# Interface mutations in a minibinder against a Bastillevirus helix-turn-helix protein

The starting design is a helical minibinder of 92 residues, modelled against a helix-turn-helix binding domain protein from Bastillevirus, or possibly one domain of it. All structures and binding outcomes here are computational estimates, and none has been measured.

Target sequence: MIYKNKEVVLRLRKVRLDRNIDIPELCQKLNVSYSTVSNWERGLRFPRKDKLMQLEDMFNMNYRDLFAELSDEEVRGLKDKK

Starting design: GRTLEELLDDEDATPKELRKGIRKSADALEKGKGDPKDLWLDILNGLQDLGEKLGAAEAAARIYYAMYRDDDRDKSAIAALVQAARDFLAAQ

Modelled complex:
Amino acid sequence: MIYKNKEVVLRLRKVRLDRNIDIPELCQKLNVSYSTVSNWERGLRFPRKDKLMQLEDMFNMNYRDLFAELSDEEVRGLKDKK
Amino acid sequence: GRTLEELLDDEDATPKELRKGIRKSADALEKGKGDPKDLWLDILNGLQDLGEKLGAAEAAARIYYAMYRDDDRDKSAIAALVQAARDFLAAQ
Repeated sequence: MIYKNKEVVLRLRKVRLDRNIDIPELCQKLNVSYSTVSNWERGLRFPRKDKLMQLEDMFNMNYRDLFAELSDEEVRGLKDKK
Repeated sequence: GRTLEELLDDEDATPKELRKGIRKSADALEKGKGDPKDLWLDILNGLQDLGEKLGAAEAAARIYYAMYRDDDRDKSAIAALVQAARDFLAAQ
């Protein structure tokens, strides 16, 4: 989701990148489209319950943590690595 | 009527059906009936779907954004979600 013209980046993106999983690999593991994963990581869509539970199991994290907004410093850290 | 979970699988679910399903799930969550995590997630998904159909996606996103840090096992957080859902339904 976009809030006050600031792009939202969720922790899901950081943990995926920390595990060296690219979006196509996540799409394959969860049987979802690229746009679906991109929208999840930007807070533009919230996953259905079955996909949310699969994400929790895959990353061993509660959904409330996975879908938490990254701090500005954390976002800067991701951009420096890309 | 159909449960909220069934409505979430139907892209053609009407706003009227979604409103009814959300209200029922919020009532159940408030009364401690059913699985609180399941009801919590169904309500958040339902509000997102309803908001998109009514052109109120930003208002629904605020509920999602406010709730993603809350604990679906905490009575205070449950009451907050139930109230937010009811306020959204009353405003739309």

Target residues are labelled as such throughout, and all others belong to the binder. Helix 3 supplies much of the interface. Its Leu41 sits among target Phe46, Lys49, Leu52 and Tyr63, while Asn45 and Gln48 hydrogen-bond to the backbone of a target loop. Around them, Glu5, Asp38 and Asp42 pair with target Lys49, Asp49 with target Arg48, and Glu52 with target Arg45. Helix 4 lies against target Phe46, Phe67, Ala68 and Glu69, and the loop after it passes target Arg64.

## Step 1: Gln48Glu

Gln48 rests against target Arg45 and Phe46 and hydrogen-bonds to the latter's backbone. Engineered into the starting design, Gln48Glu is predicted to loosen binding greatly. No reliable bound arrangement emerges, so the cause is uncertain, though a charged carboxylate may suit this backbone site less than a neutral amide. The starting sequence remains the working design.

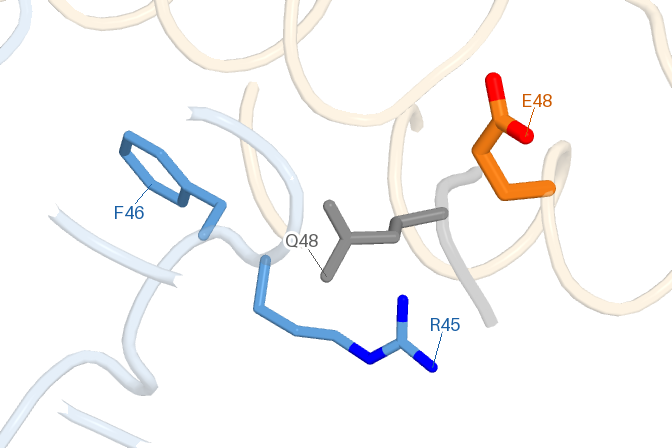
Gln48Glu laid onto the earlier pose, with the old side chain gray, the new one orange, and target Arg45 and Phe46 blue. Throughout, dashed lines are the polar contacts of just the one model drawn; the text counts only contacts that most of the models share.

## Step 2: Lys37Ala/Asp70Arg

Lys37 pairs with target Glu56 and leans on target Tyr63, while the backbone of Asp70 hydrogen-bonds to target Arg64. Relative to the working design, Lys37Ala/Asp70Arg is expected to bind worse. The variant cannot be placed with confidence. Losing the lysine's contacts or bringing positive charge near target Arg64 could each contribute, and neither mutation is kept.

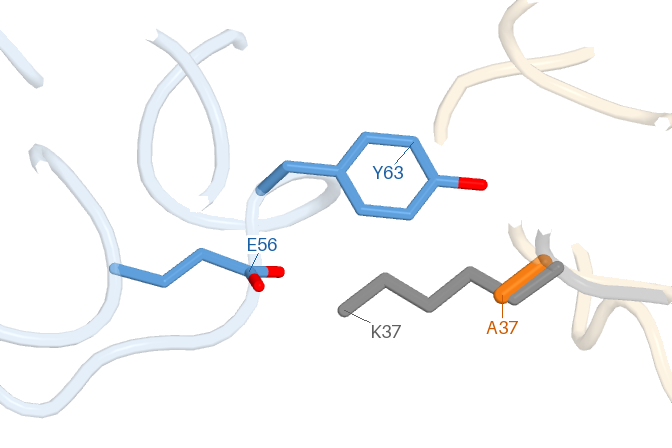
Lys37Ala laid onto the earlier pose, beside target Glu56 and Tyr63.

## Step 3: Tyr64Met/Tyr68Ser

On helix 4, Tyr64 contacts target Phe46 and Phe67, and Tyr68 contacts target Phe67 and Ala68. In the prediction, Tyr64Met/Tyr68Ser seems favorable to binding. Both new side chains settle against target Phe46, suggesting that less bulk lets the helix fit better around that ring. Their separate effects are unresolved, and both enter the working design.

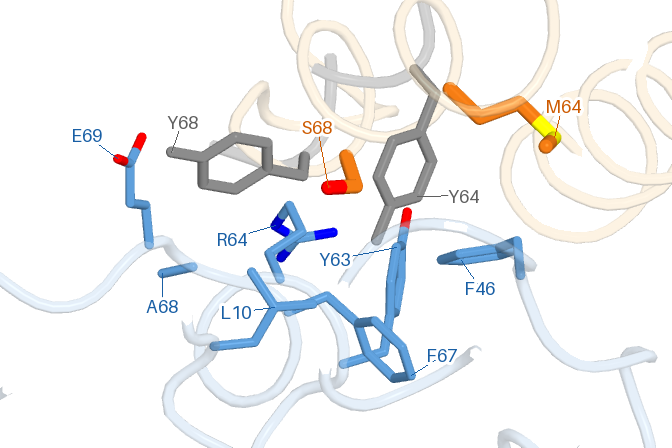
Tyr64Met/Tyr68Ser among target residues including Phe46, Phe67 and Ala68.

## Step 4: Leu41Phe/Asp71Pro

Leu41 occupies the patch formed by target Phe46, Lys49, Leu52 and Tyr63, whereas loop residue Asp71 only grazes target Arg64. Engineered into the working design, Leu41Phe/Asp71Pro loosens predicted binding. Phe41 loses touch with target Lys49, Pro71 brushes target Tyr63, and the salt bridge from Asp72 to target Arg64 disappears. The ring may fit the patch poorly, or proline may distort the loop. The pair is dropped.

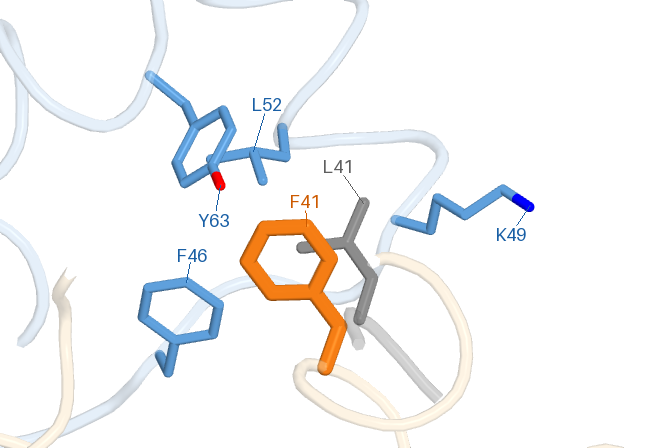
Leu41Phe with target Phe46, Lys49, Leu52 and Tyr63.

## Step 5: Gln48Glu/Asp71Ala

Gln48 now contacts target Arg45 and the backbone of target Phe46, and Asp71 lies at the edge of target Arg64. Relative to the working design, Gln48Glu/Asp71Ala is predicted to bind worse. Glu48 retains both contacts and adds a salt bridge to target Arg45, while Ala71 stays peripheral. However, Leu8 loses its backbone hydrogen bond to target Arg48. The added ion pair may not repay the cost of partly burying a charge, and the variant is set aside.

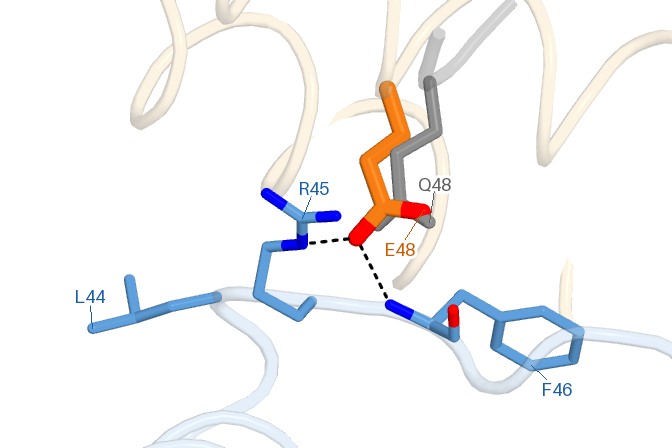
Gln48Glu with target Leu44, Arg45 and Phe46.

## Step 6: Asp42Ala

Asp42, on helix 3, forms a salt bridge with target Lys49. Placed in the working design, Asp42Ala appears unfavorable to modelled binding. Alanine makes no lasting contact, and Leu41 also parts from target Lys49, so the aspartate may help hold that lysine in place. A new salt bridge from Asp71 to target Arg64 apparently does not compensate, and Asp42 stays.

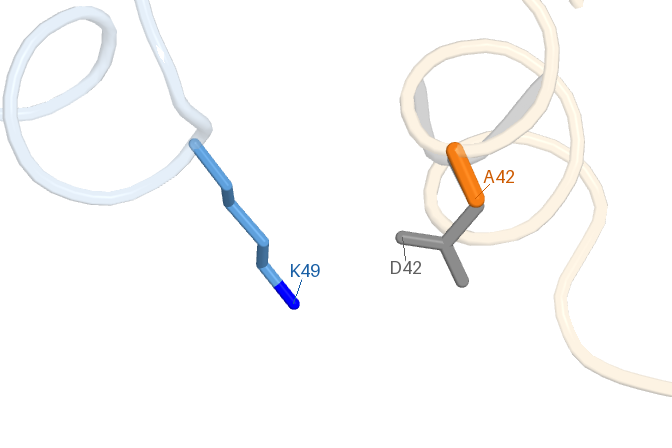
Asp42Ala beside target Lys49.

## Step 7: Leu41Arg/Asn45Asp

Leu41 fills the largely hydrophobic patch, and Asn45 lies against target Arg48 while hydrogen-bonding to the backbone of target Pro47 and Lys49. Introducing Leu41Arg/Asn45Asp sharply loosens computed binding. No dependable complex is obtained. Burying arginine among nonpolar groups is probably costly, and aspartate lacks the amide's hydrogen-bond donor, so either could be responsible. Neither is carried forward.

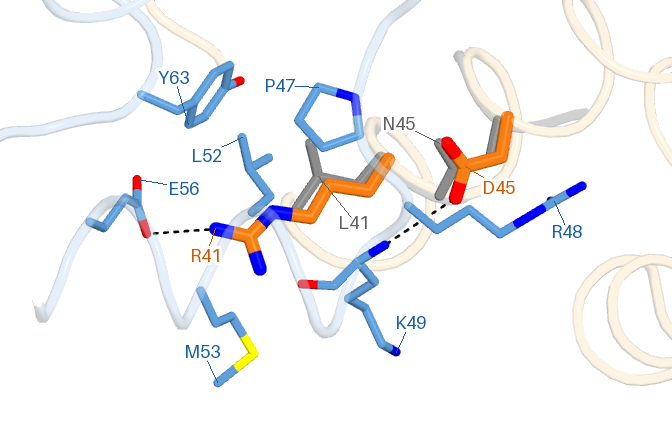
Leu41Arg/Asn45Asp with target residues including Pro47, Arg48, Leu52 and Tyr63.

## Step 8: Tyr65Arg/Arg69Pro/Asp70Leu

In the working design, Tyr65 on helix 4 touches target Tyr3 and Leu10, while loop residues Arg69 and Asp70 scarcely reach target Arg64. Tyr65Arg/Arg69Pro/Asp70Leu is expected to bind far better, and all three mutations are adopted.

Arg65 lies along target Val8 and Gly43, hydrogen-bonds to that glycine's backbone and pairs with target Glu69. Pro69 and Leu70 make only glancing contact. Elsewhere, Ser68 gains a hydrogen bond to the backbone of target Phe67, although Lys37 releases target Glu56. The arginine's network is a plausible cause, but a stiffer loop or the removal of positive charge near target Arg64 may also matter.

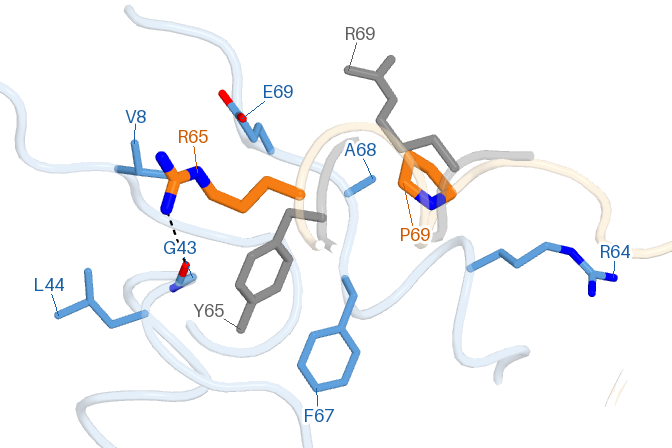
Tyr65Arg and Arg69Pro with target residues including Val8, Gly43, Arg64 and Glu69.

## Step 9: Pro69Trp

Pro69 skims target Arg64, Phe67 and Ala68. In the model, Pro69Trp seems unfavorable to binding. Tryptophan makes fuller contact with target Arg64 and Ala68, so the contacts do not explain the decline. Proline's restraint on the loop may be worth more than the added surface, and it is retained.

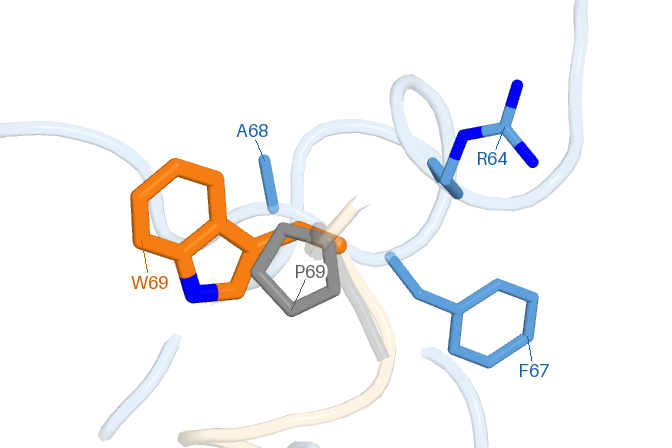
Pro69Trp with target Arg64, Phe67 and Ala68.

## Step 10: Glu5Arg/Asp38Leu/Met64Phe

Glu5 on helix 1 now only grazes target Lys49, Asp38 pairs with that lysine, and Met64 covers target Gly43, Arg45 and Phe46. Engineered into the working design, Glu5Arg/Asp38Leu/Met64Phe roughly preserves predicted binding. Arg5 remains marginal, Leu38 rests on target Lys49, and Phe64 additionally reaches target Leu44. Extra packing may offset the lost salt bridges from positions 38 and 42 and the lost Ser68 contacts. The working design is unchanged.

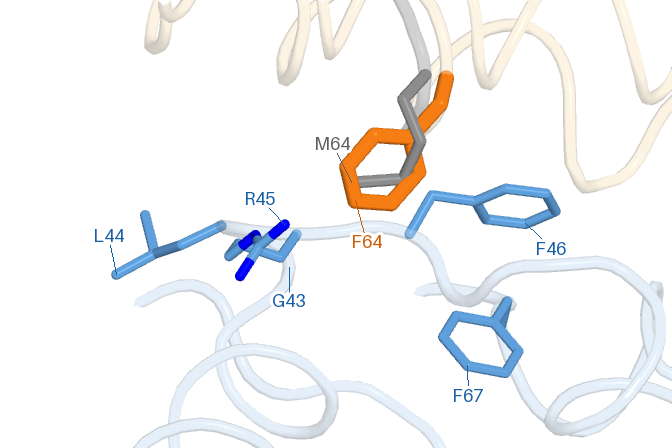
Met64Phe with target Gly43, Leu44, Arg45, Phe46 and Phe67.

## Step 11: Ala56Met

Ala56, on helix 4, has no persistent contact with the target. Relative to the working design, Ala56Met is predicted to bind about the same. Methionine finds no partner either, as expected for a position outside the interface, and is not adopted.

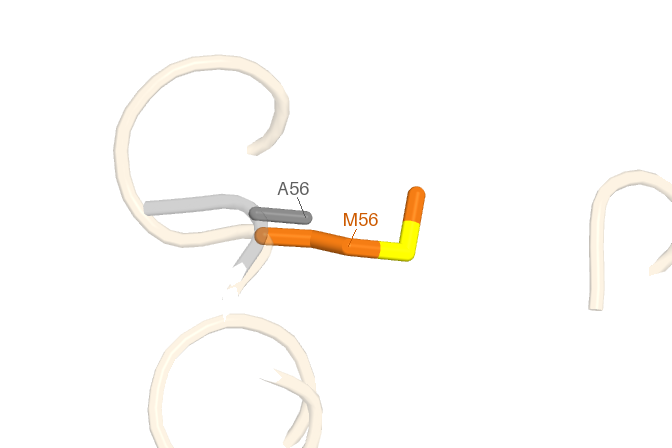
Ala56Met, with no target residue near enough to be drawn.

## Step 12: Asp38Phe

Asp38, on helix 3, forms a salt bridge with target Lys49. Placed in the working design, Asp38Phe appears strongly unfavorable to computed binding. The ring lies against target Lys49 and Met53. Other contacts rearrange: Leu41 leaves target Lys49, Asn45 trades target Arg48 for target Phe46, and Gln48 loses its hydrogen bond. Since leucine was tolerated here alongside other mutations, aromatic bulk disturbing helix 3 may matter beyond the lost charge. Asp38 stays.

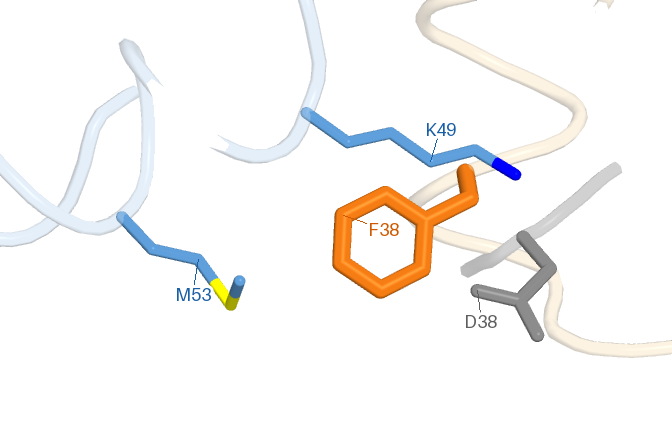
Asp38Phe with target Lys49 and Met53.

## Step 13: Asp49Gln/Arg62Tyr/Pro69Gln

Asp49 pairs with target Arg48, Arg62 on helix 4 has no stable partner, and Pro69 lightly touches target Arg64, Phe67 and Ala68. Introducing Asp49Gln/Arg62Tyr/Pro69Gln greatly loosens predicted binding. Gln49 hardly reaches target Arg48, which pairs with Asp9 instead. Tyr62 meets target Tyr3, and Gln69 contacts target Ala68 and the backbone of target Phe67, but Leu8, Met64 and Ser68 each lose packing. Removing the acid or the proline may outweigh the gains, and the variant is dropped.

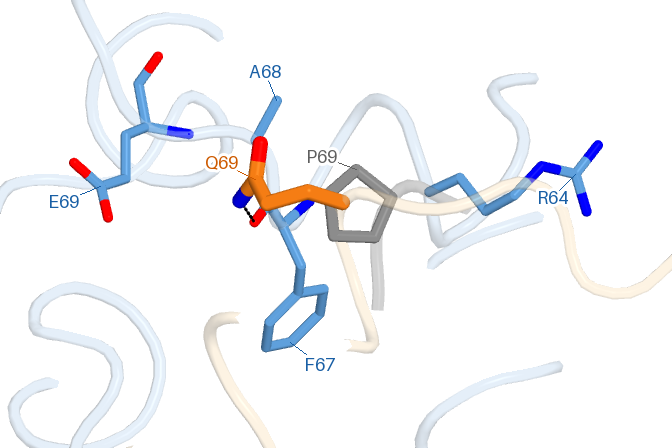
Pro69Gln with target Arg64, Phe67, Ala68 and Glu69.

## Step 14: Asn45Asp/Gln48Glu

Asn45 and Gln48 hydrogen-bond to the backbone of target Pro47 and Phe46, respectively. Relative to the working design, Asn45Asp/Gln48Glu is expected to bind far worse. Both acids pair with target Arg48, and Asp45 bonds to the backbone of target Lys49. The binder shifts, however, losing the original hydrogen bonds and contacts made by Leu8 and Leu44. Amides can donate hydrogen bonds to backbone carbonyls whereas carboxylates cannot, which may explain the preference. Both amides remain.

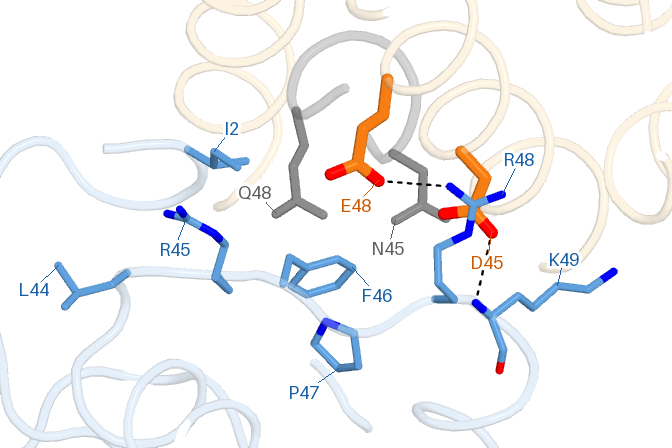
Asn45Asp/Gln48Glu with target residues including Arg45, Phe46, Pro47, Arg48 and Lys49.

## Step 15: Gln48Ala/Ser68Phe/Leu70Glu

Gln48 engages target Arg45 and Phe46, Ser68 touches target Phe46 and bonds to the backbone of target Phe67, and Leu70 brushes target Arg64. In the prediction, Gln48Ala/Ser68Phe/Leu70Glu seems highly unfavorable to binding. Ala48 makes little contact, Phe68 meets both target phenylalanines, and Glu70 stays peripheral. The binder moves, separating Asp38 and Leu41 from target Lys49. Lost hydrogen bonds and renewed bulk at position 68 are plausible causes, and none of the mutations is kept.

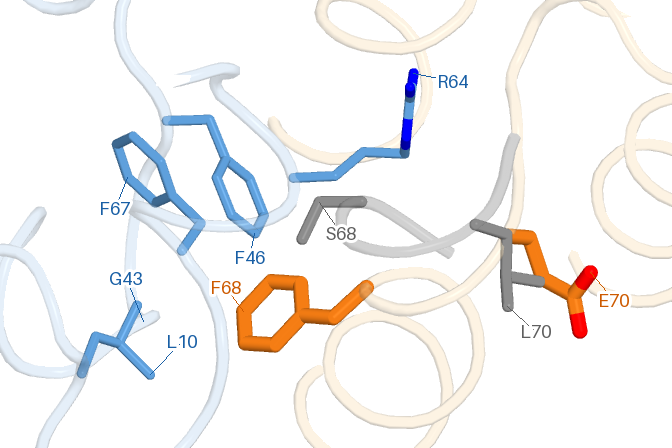
Ser68Phe and Leu70Glu with target residues including Phe46, Arg64 and Phe67.

## Step 16: Asp72Pro

Loop residue Asp72 hydrogen-bonds to target Tyr63 and pairs with target Arg64. Engineered into the working design, Asp72Pro tightens predicted binding and is kept. Proline only grazes those residues, while neighboring Asp71 comes to rest on target Arg64. The contacts alone do not account for the gain, which may come from a loop better shaped for binding.

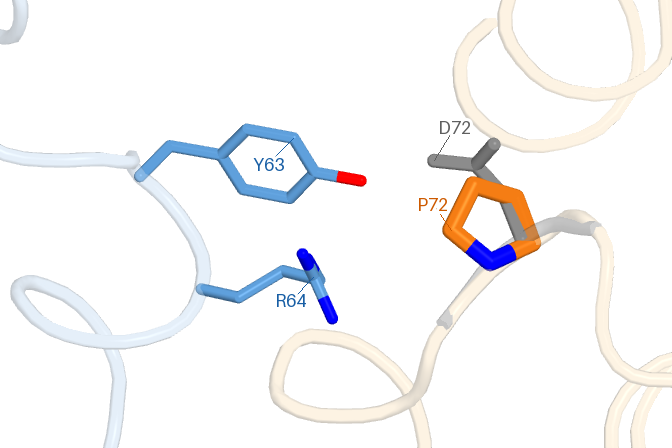
Asp72Pro with target Tyr63 and Arg64.

## The design with Tyr64Met/Tyr65Arg/Tyr68Ser/Arg69Pro/Asp70Leu/Asp72Pro

The best design of the series combines steps 3, 8 and 16. Its interface is modelled with confidence, and it is predicted to bind far better than the start.

Final design: GRTLEELLDDEDATPKELRKGIRKSADALEKGKGDPKDLWLDILNGLQDLGEKLGAAEAAARIMRAMSPLDPRDKSAIAALVQAARDFLAAQ

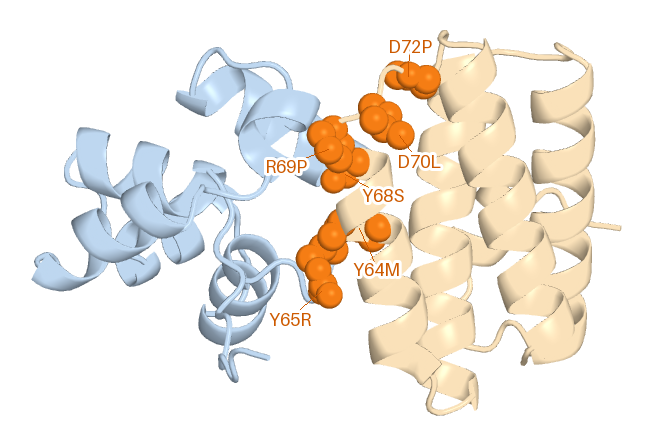
The final complex, with the target pale blue, the binder pale orange and side chains that differ from the start as orange spheres.

## What the target wants from a binder

On helix 3, the predictions favor leucine at position 41 against target Phe46, Lys49, Leu52 and Tyr63, and neutral amides at 45 and 48 for the target's loop backbone. Acids belong around this center, with Asp38 and Asp42 facing target Lys49, Asp49 facing target Arg48, and the unvaried Glu52 facing target Arg45.

On helix 4, they favor Met64 and a small Ser68 around target Phe46, with Arg65 reaching target Val8 and Gly43, followed by loop prolines at 69 and 72. Of these, only the prolines are supported by single mutations.

The predictions argue against removing Asp42 or placing aromatic bulk at 38 or 69. Combined mutations also caution against phenylalanine or arginine at 41 and a large ring at 68. Although the target loop is rich in basic residues, every variant with an acid at 45 or 48 is predicted to bind worse, even when it gains a salt bridge.